Client: The target is the omega subunit of DNA-directed RNA polymerase from Planctomycetota, and the binder is a 93-residue minibinder.

Target sequence: MYEELKDDALIDKVGGRFKLSTLIQKRLVALMKGAPPLVDLDTKDRIQIVLREIMEDKIYLDLGGNVRTVADRSDQPPPSLSSL

Starting binder: PSLRDELRAAFDDPSRVGNAKAKMIELVKAAGSPKELAETLLSIVETLIAVLIEYDDKGMNVADTFEELGDFVGALAKQNGLSPDEIIFLINQ

Where do they meet?

Consultant: At a largely helical site running from the target's Gly15 to Lys33, with a further patch around its Asp45. The binder faces it with helices 3, 4 and 5. Every structure and effect on binding here comes from computation, not experiment.

Client: Could p.Leu41Tyr with p.Val45Met cost the binder some grip? In helix 3, Leu41 grazes target Phe18 and Val45 rests on target Ser21.

Consultant: No, the predicted grip stays about as before. Tyr41 remains peripheral, while Met45 also reaches target Gln25 without evident benefit. The starting binder remains our working design, the reference for each mutant until one improves on it.

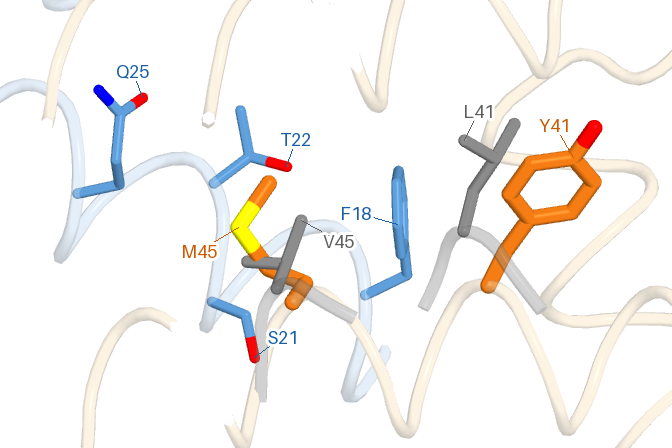
Binder mutations p.Val45Met and p.Leu41Tyr near target Phe18, Ser21 and Gln25, with old side chains gray, new ones orange and target residues blue. Only one of the repeated predictions is pictured each time, with dashes for its possible hydrogen bonds; some don't hold up in repeat predictions, and the text doesn't count them.

Client: Could p.Ile88Lys give a tighter hold? Ile88, in helix 5, lies against target Gly16 and Lys19.

Consultant: Yes, a far tighter hold is predicted, and this becomes the working design. Lys88 lies along the target's Gly15–Gly16 loop, and new contacts appear elsewhere, including a backbone hydrogen bond from binder Phe66 to target Gln25. A polar side chain probably suits the loop's exposed backbone better.

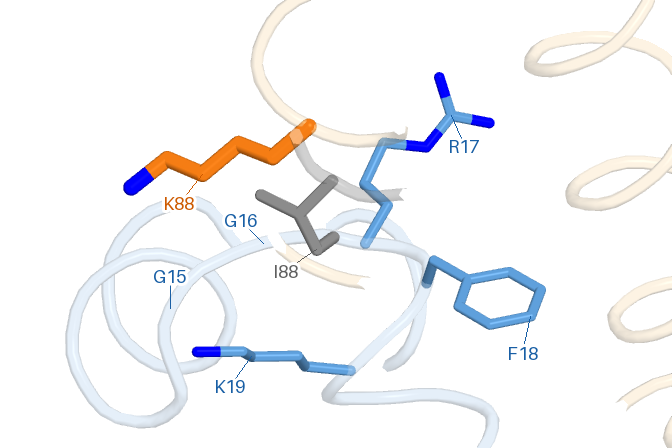
Binder mutation p.Ile88Lys beside target Gly15, Gly16 and Lys19.

Client: Does p.Ile49Leu weaken or strengthen the association? Ile49, in helix 3, contacts target Ser21, Ile24 and Gln25.

Consultant: It weakens it in the model. Leu49 loses target Gln25, as does the backbone hydrogen bond from binder Phe66. Leucine's different branching seems to fit less well among these particular neighbours.

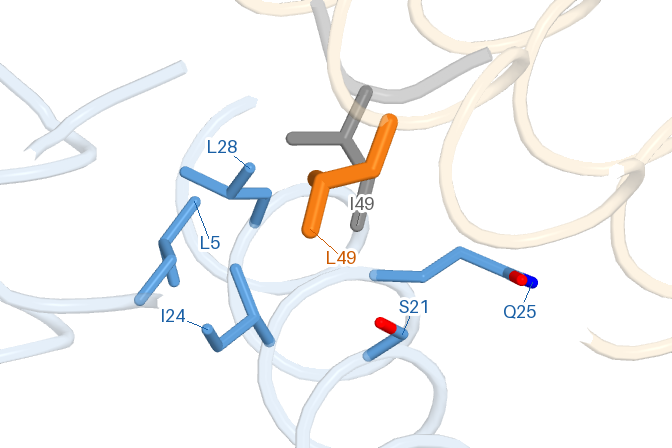
Binder mutation p.Ile49Leu beside target Ser21, Ile24 and Gln25.

Client: Should p.Leu52Pro with p.Glu67Asp keep, gain or lose binding? Leu52 touches target Met32; Glu67, in helix 4, touches target Val29 and forms a salt bridge with target Lys33.

Consultant: It is expected to lose binding. Asp67 keeps both contacts, whereas Pro52 hardly reaches Met32. Proline may also distort helix 3, making it the likelier culprit, though neither mutation is isolated.

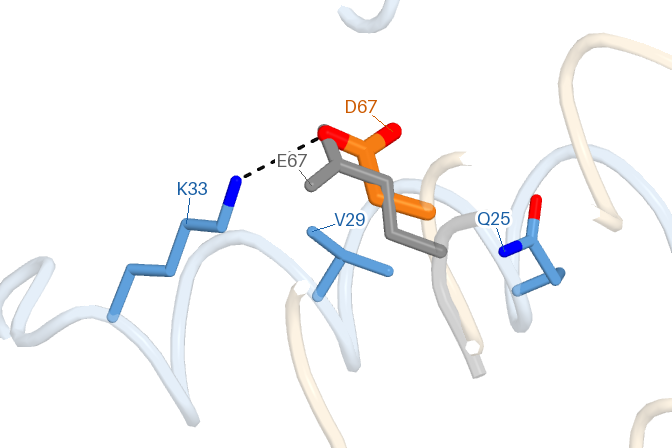
Binder mutation p.Glu67Asp beside target Val29 and Lys33.

Client: Does p.Leu41Tyr with p.Asp85Ala make a weaker binder? Leu41 skims target Phe18, and Asp85, in helix 5, pairs with target Lys19.

Consultant: Yes, a far weaker one is predicted. No reliable bound arrangement emerges, so there are no new contacts to interpret. Since Tyr41 is tolerated in the earlier pair, I suspect the removal of Asp85's salt bridge.

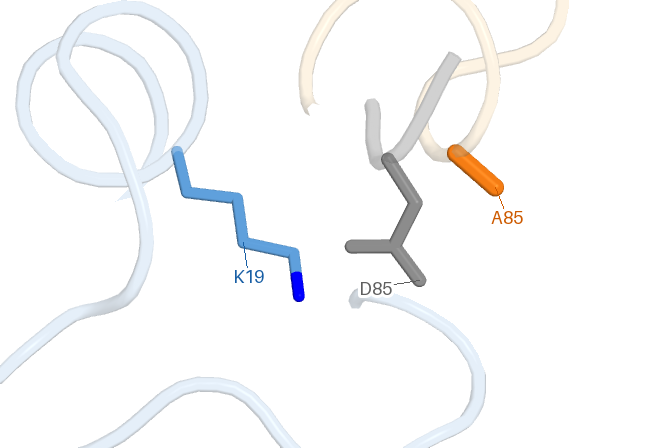
Binder mutation p.Asp85Ala, laid onto the earlier design's pose, beside target Lys19.

Client: Could p.Asp64Glu with p.Glu67Lys cost some grip? Both original helix 4 acids pair with target Lys33, and Glu67 also touches target Val29.

Consultant: Yes, the computed grip loosens greatly, and the binder's placement becomes uncertain. A lysine facing Lys33 would plausibly turn attraction into repulsion, although the longer acid at 64 could contribute.

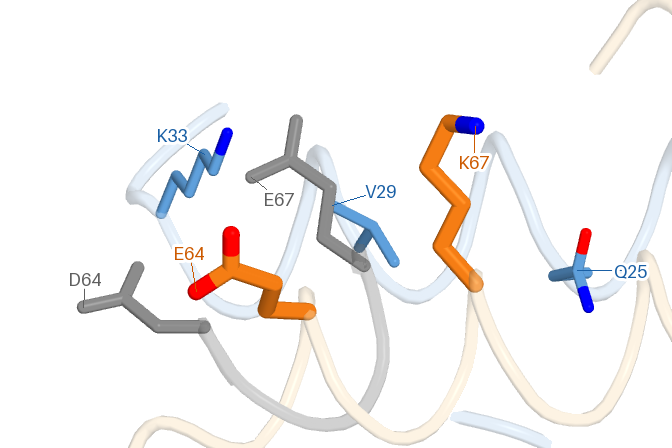
Binder mutations p.Glu67Lys and p.Asp64Glu with target Val29 and Lys33.

Client: Could p.Asp57Arg with p.Phe66Ala tighten the hold? Asp57, in helix 3, has no consistent partner, while Phe66, in helix 4, covers target Gln25, Leu28 and Val29.

Consultant: Yes, the modelled hold tightens, and both mutations join the working design. Arg57 forms a salt bridge with target Asp45. Ala66 gives up the ring's packing but keeps the backbone hydrogen bond, and binder Leu52 now reaches target Leu28. Matching the target's charge may help, but credit belongs to the pair.

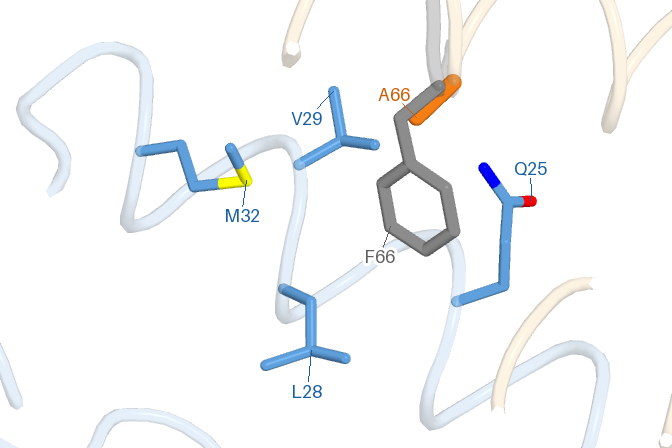
Binder mutation p.Phe66Ala beside target Gln25, Leu28 and Val29.

Client: Does p.Val45Asn with p.Ile49Leu weaken or strengthen the association? Val45 now touches target Phe18 and Ser21, and Ile49 still meets target Ser21, Ile24 and Gln25.

Consultant: It is predicted to strengthen it, and both are carried forward. Asn45 stays against target Phe18 and hydrogen-bonds to its backbone, as well as to target Ser21 and Thr22. Leu49 keeps all three contacts and adds target Leu5. The amide seems well matched to this polar patch. Leu49 is unfavorable alone in the earlier setting, so either its new neighbours suit it or Asn45 outweighs its cost.

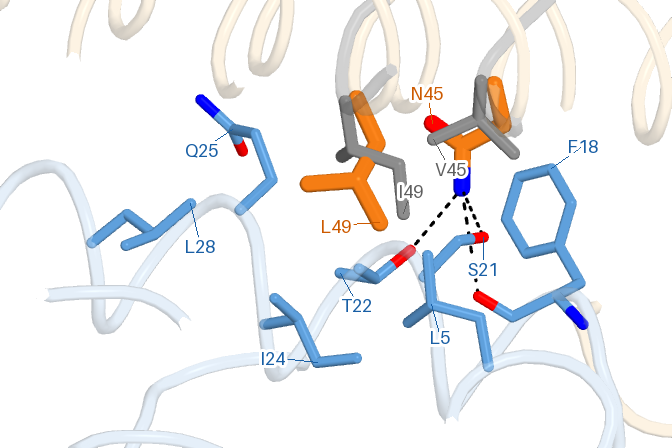
Binder mutations p.Ile49Leu and p.Val45Asn among target Leu5, Phe18, Ser21, Thr22 and Gln25.

Client: Would p.Leu42Glu with p.Ala77Met keep, gain or lose binding? Leu42, in helix 3, leans on target Arg17 and Phe18; Ala77, in helix 4, just brushes Phe18.

Consultant: It is expected to keep it, so neither is adopted. Glu42 forms a salt bridge with Arg17 but leaves Phe18, while Met77 settles against that ring. The gains and losses may cancel.

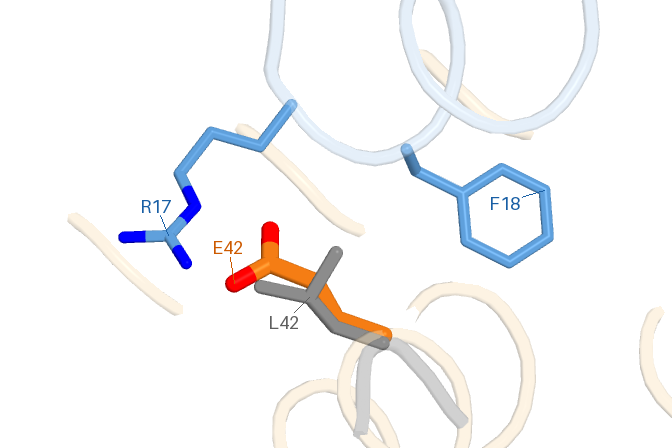
Binder mutation p.Leu42Glu beside target Arg17 and Phe18.

Client: Is the binder weaker with p.Leu52Arg and p.Ile87Thr? Leu52 spans target Gln25, Leu28 and Met32, and Ile87, in helix 5, contacts target Phe18.

Consultant: Yes, far weaker in the prediction. Arg52 retains only Leu28, while Thr87 still meets Phe18. Hydrogen bonds shift too: binder Asn45 trades target Ser21 for Gln25, and binder Ala66 loses its bond. Both mutations put polar groups against hydrophobic surface, so either could be responsible.

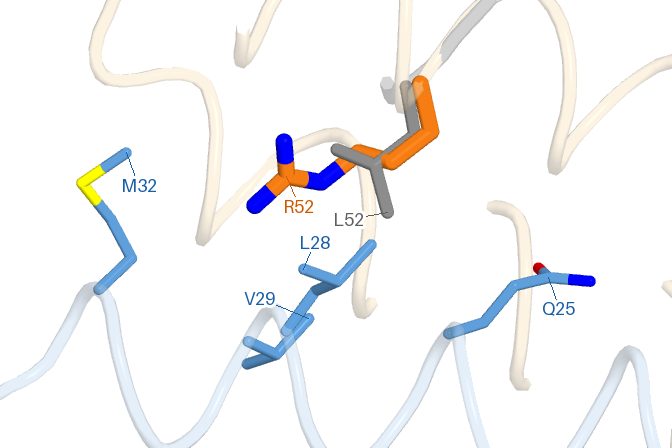
Binder mutation p.Leu52Arg beside target Gln25, Leu28 and Met32.

Client: Could p.Ala50Leu with p.Pro84Met loosen the grip? Ala50, in helix 3, has no lasting contact; Pro84, in helix 5, rests on target Phe18 and Lys19.

Consultant: No, the modelled grip is much the same. Leu50 reaches target Met1, Tyr2 and Leu5, and Met84 adds target Thr22 and Leu61. The contacts do not explain why this extra packing brings no gain.

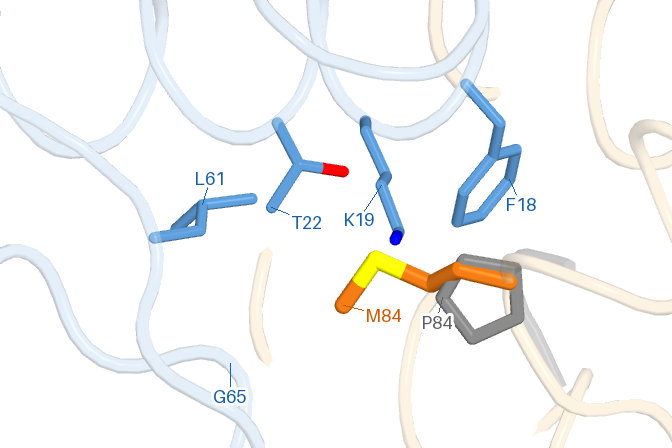
Binder mutation p.Pro84Met among target Phe18, Lys19, Thr22 and Leu61.

Client: Could p.Asp71Glu give a tighter hold? Asp71, in helix 4, pairs with target Lys26.

Consultant: No, the predicted hold stays similar. Glu71 makes the same salt bridge, suggesting that either length of acid serves.

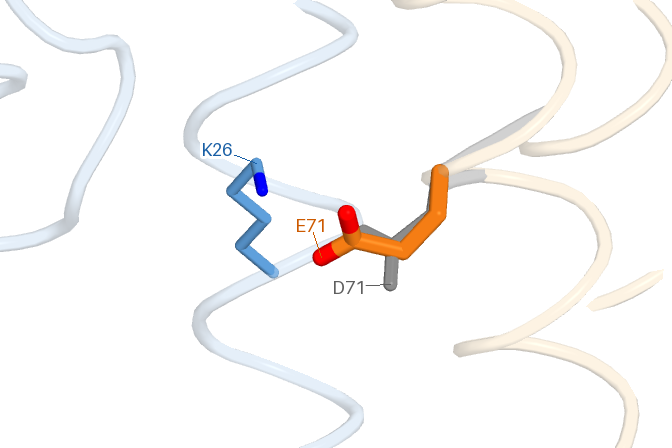
Binder mutation p.Asp71Glu beside target Lys26.

Client: Does p.Leu52Tyr, replacing the leucine against target Gln25, Leu28 and Met32, weaken or strengthen the association?

Consultant: It does neither in the model. Tyr52 lies on target Leu28 and Val29, while binder Asn61 picks up Met32. The ring apparently supplies comparable hydrophobic cover.

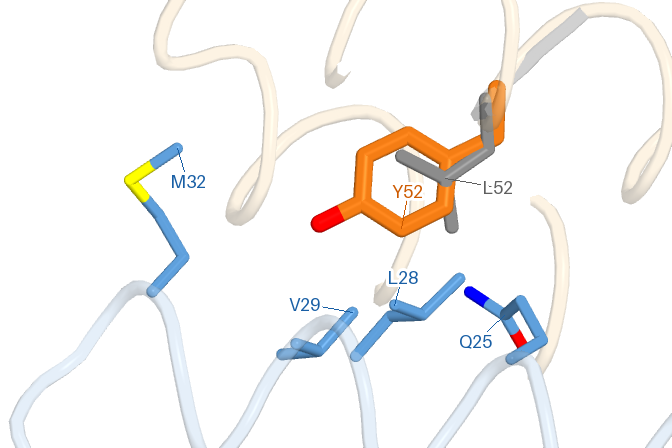
Binder mutation p.Leu52Tyr beside target Leu28, Val29 and Met32.

Client: Should p.Lys88Thr keep, gain or lose binding? Lys88 currently rests against target Gly15.

Consultant: It is expected to keep it, and Lys88 stays. Thr88 hydrogen-bonds to the backbone of Gly15. That suggests lysine's advantage over isoleucine owes more to polarity than to positive charge.

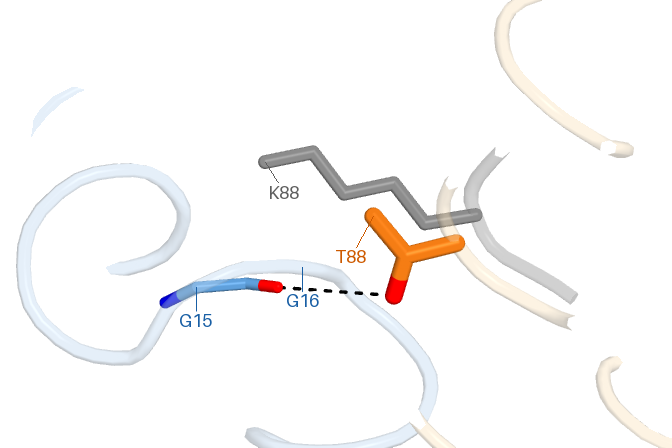
Binder mutation p.Lys88Thr beside target Gly15 and Gly16.

Client: Does p.Leu42Lys with p.Leu52Ile make a weaker binder? Leu42 contacts target Arg17 and Phe18, and Leu52 contacts target Gln25, Leu28 and Met32.

Consultant: Yes, it is predicted to be weaker. Lys42 leaves Phe18 and brings a positive charge close to Arg17, while Ile52 keeps only Gln25. The salt bridge from binder Asp71 to target Lys26 also disappears. Repulsion and poorer packing may both contribute.

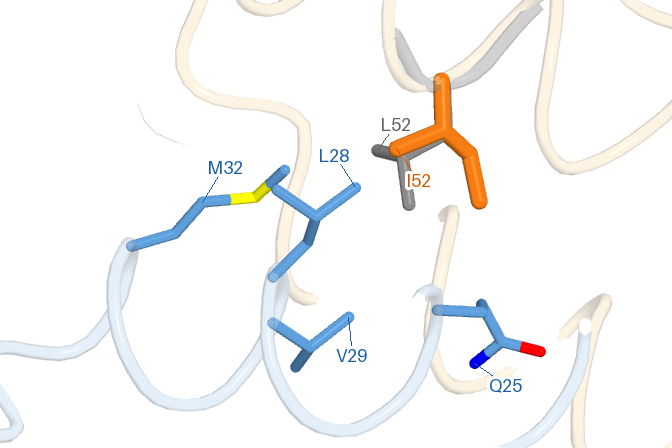
Binder mutation p.Leu52Ile beside target Gln25, Leu28 and Met32.

Client: Could p.Ile87Trp cost some grip? Ile87 sits against target Phe18.

Consultant: Yes, the computed grip loosens. Trp87 still touches Phe18, but binder Pro84 loses target Lys19. The bulky ring may nudge helix 5 out of its preferred position.

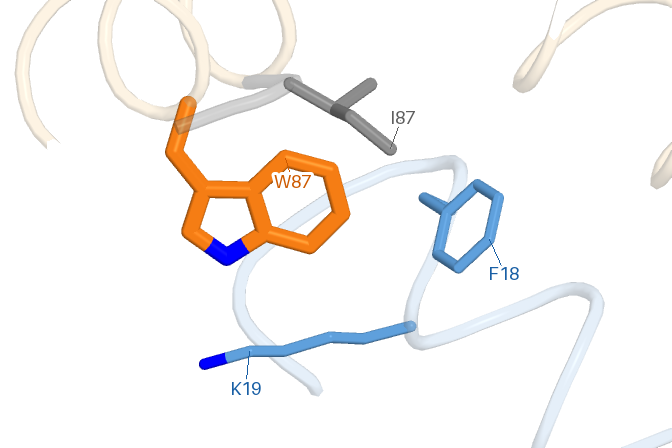
Binder mutation p.Ile87Trp beside target Phe18 and Lys19.

Client: Could p.Arg57Tyr with p.Glu67Ser tighten the hold? Arg57 pairs with target Asp45, and Glu67 with target Lys33.

Consultant: No, the predicted hold stays similar. Tyr57 hydrogen-bonds to Asp45 and touches target Met1, while Ser67 only grazes target Gln25 and Val29. Neither salt bridge seems indispensable, perhaps because tyrosine compensates and binder Asp64 remains available to Lys33.

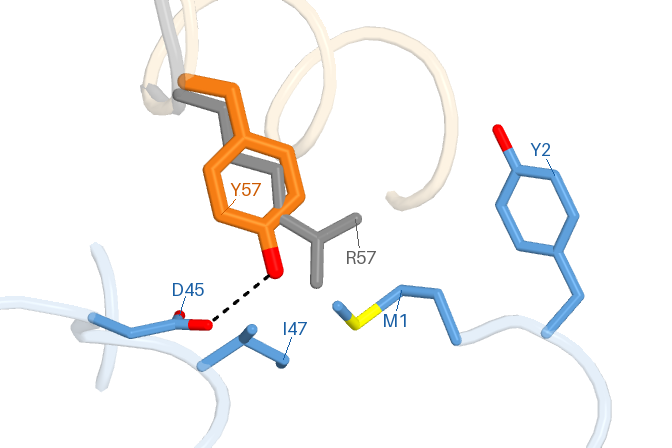
Binder mutation p.Arg57Tyr near target Met1, Tyr2 and Asp45.

Client: Does p.Leu52Phe with p.Arg57Lys weaken or strengthen the association? Leu52 meets target Gln25, Leu28 and Met32, and Arg57 meets target Asp45.

Consultant: Neither, by the prediction. Phe52 keeps those contacts and adds target Val29; Lys57 preserves the salt bridge and hydrogen-bonds to target Tyr2. Both probably do much the same job as the residues they replace.

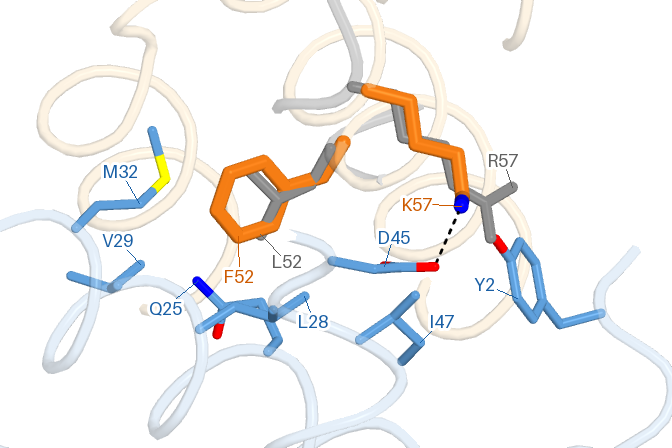
Binder mutations p.Leu52Phe and p.Arg57Lys with target Tyr2, Leu28, Val29, Met32 and Asp45.

Client: Would p.Leu52Arg with p.Ala66Met keep, gain or lose binding? Leu52 has those same partners, and Ala66 makes its backbone hydrogen bond to target Gln25.

Consultant: It is expected to lose binding. Arg52 scarcely reaches target Leu28 and Met32, and Met66 lies against target Gln25 and Val29 without the hydrogen bond. Arginine again looks ill suited to this hydrophobic patch, though it is not isolated in either mutant.

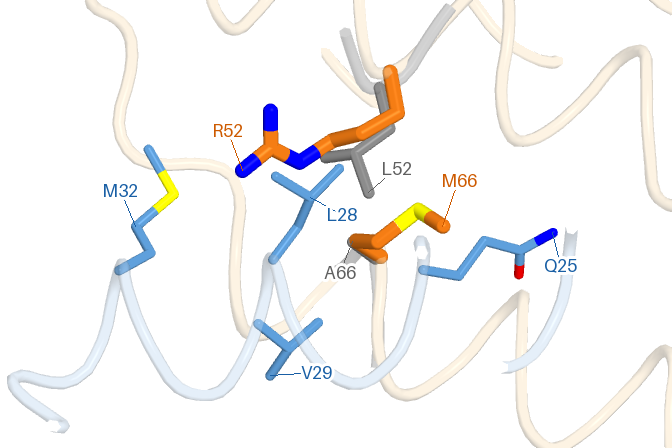
Binder mutations p.Leu52Arg and p.Ala66Met beside target Gln25, Leu28, Val29 and Met32.

Client: Which design ranks highest overall?

Consultant: The working design carrying p.Val45Asn, p.Ile49Leu, p.Asp57Arg, p.Phe66Ala and p.Ile88Lys. Its predicted binding is far better than the starting binder's, and its interface is modelled with confidence.

Its sequence: PSLRDELRAAFDDPSRVGNAKAKMIELVKAAGSPKELAETLLSINETLLAVLIEYDRKGMNVADTAEELGDFVGALAKQNGLSPDEIKFLINQ

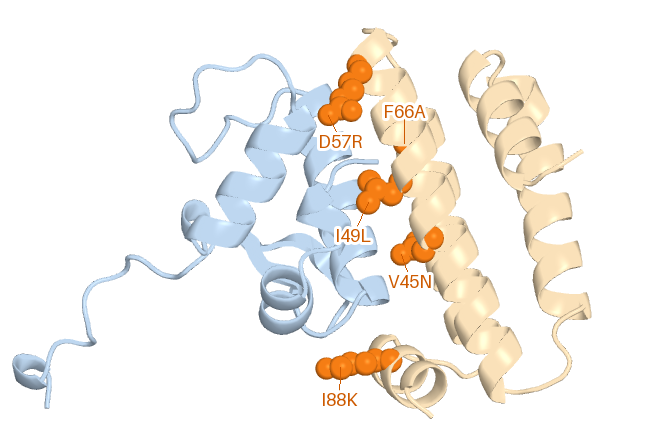
The whole final complex, with the target pale blue, the binder pale orange and side chains that differ from the start as orange spheres.

Client: What does this target want from a binder?

Consultant: The predictions favor hydrophobic cover for two patches. Binder Leu42, Val73, Pro84 and Ile87 surround target Phe18, while binder Leu49 and Leu52 follow the target helix from Ser21 to Met32. Position 52 accepts leucine or an aromatic ring, and position 66 can be small, at least alongside Arg57.

They also favor polar partners for polar surfaces. The clearest case is binder position 88, with lysine or threonine beside the target's glycine loop. Asn45, together with Leu49, suits the surface around target Ser21 and Thr22. Binder acids at 46, 56, 64, 67, 71 and 85 face the target's arginines and lysines, while a basic or hydrogen-bonding residue at 57 meets target Asp45.

The predictions argue against tryptophan at binder position 87. Less certainly, because the mutations come in pairs, they discourage proline, arginine or isoleucine at 52, threonine at 87, lysine at 42 or 67, and removing the acid at 85. Extra contacts alone do not reliably improve predicted binding, so choose side chains whose size, polarity and charge match the surface they face.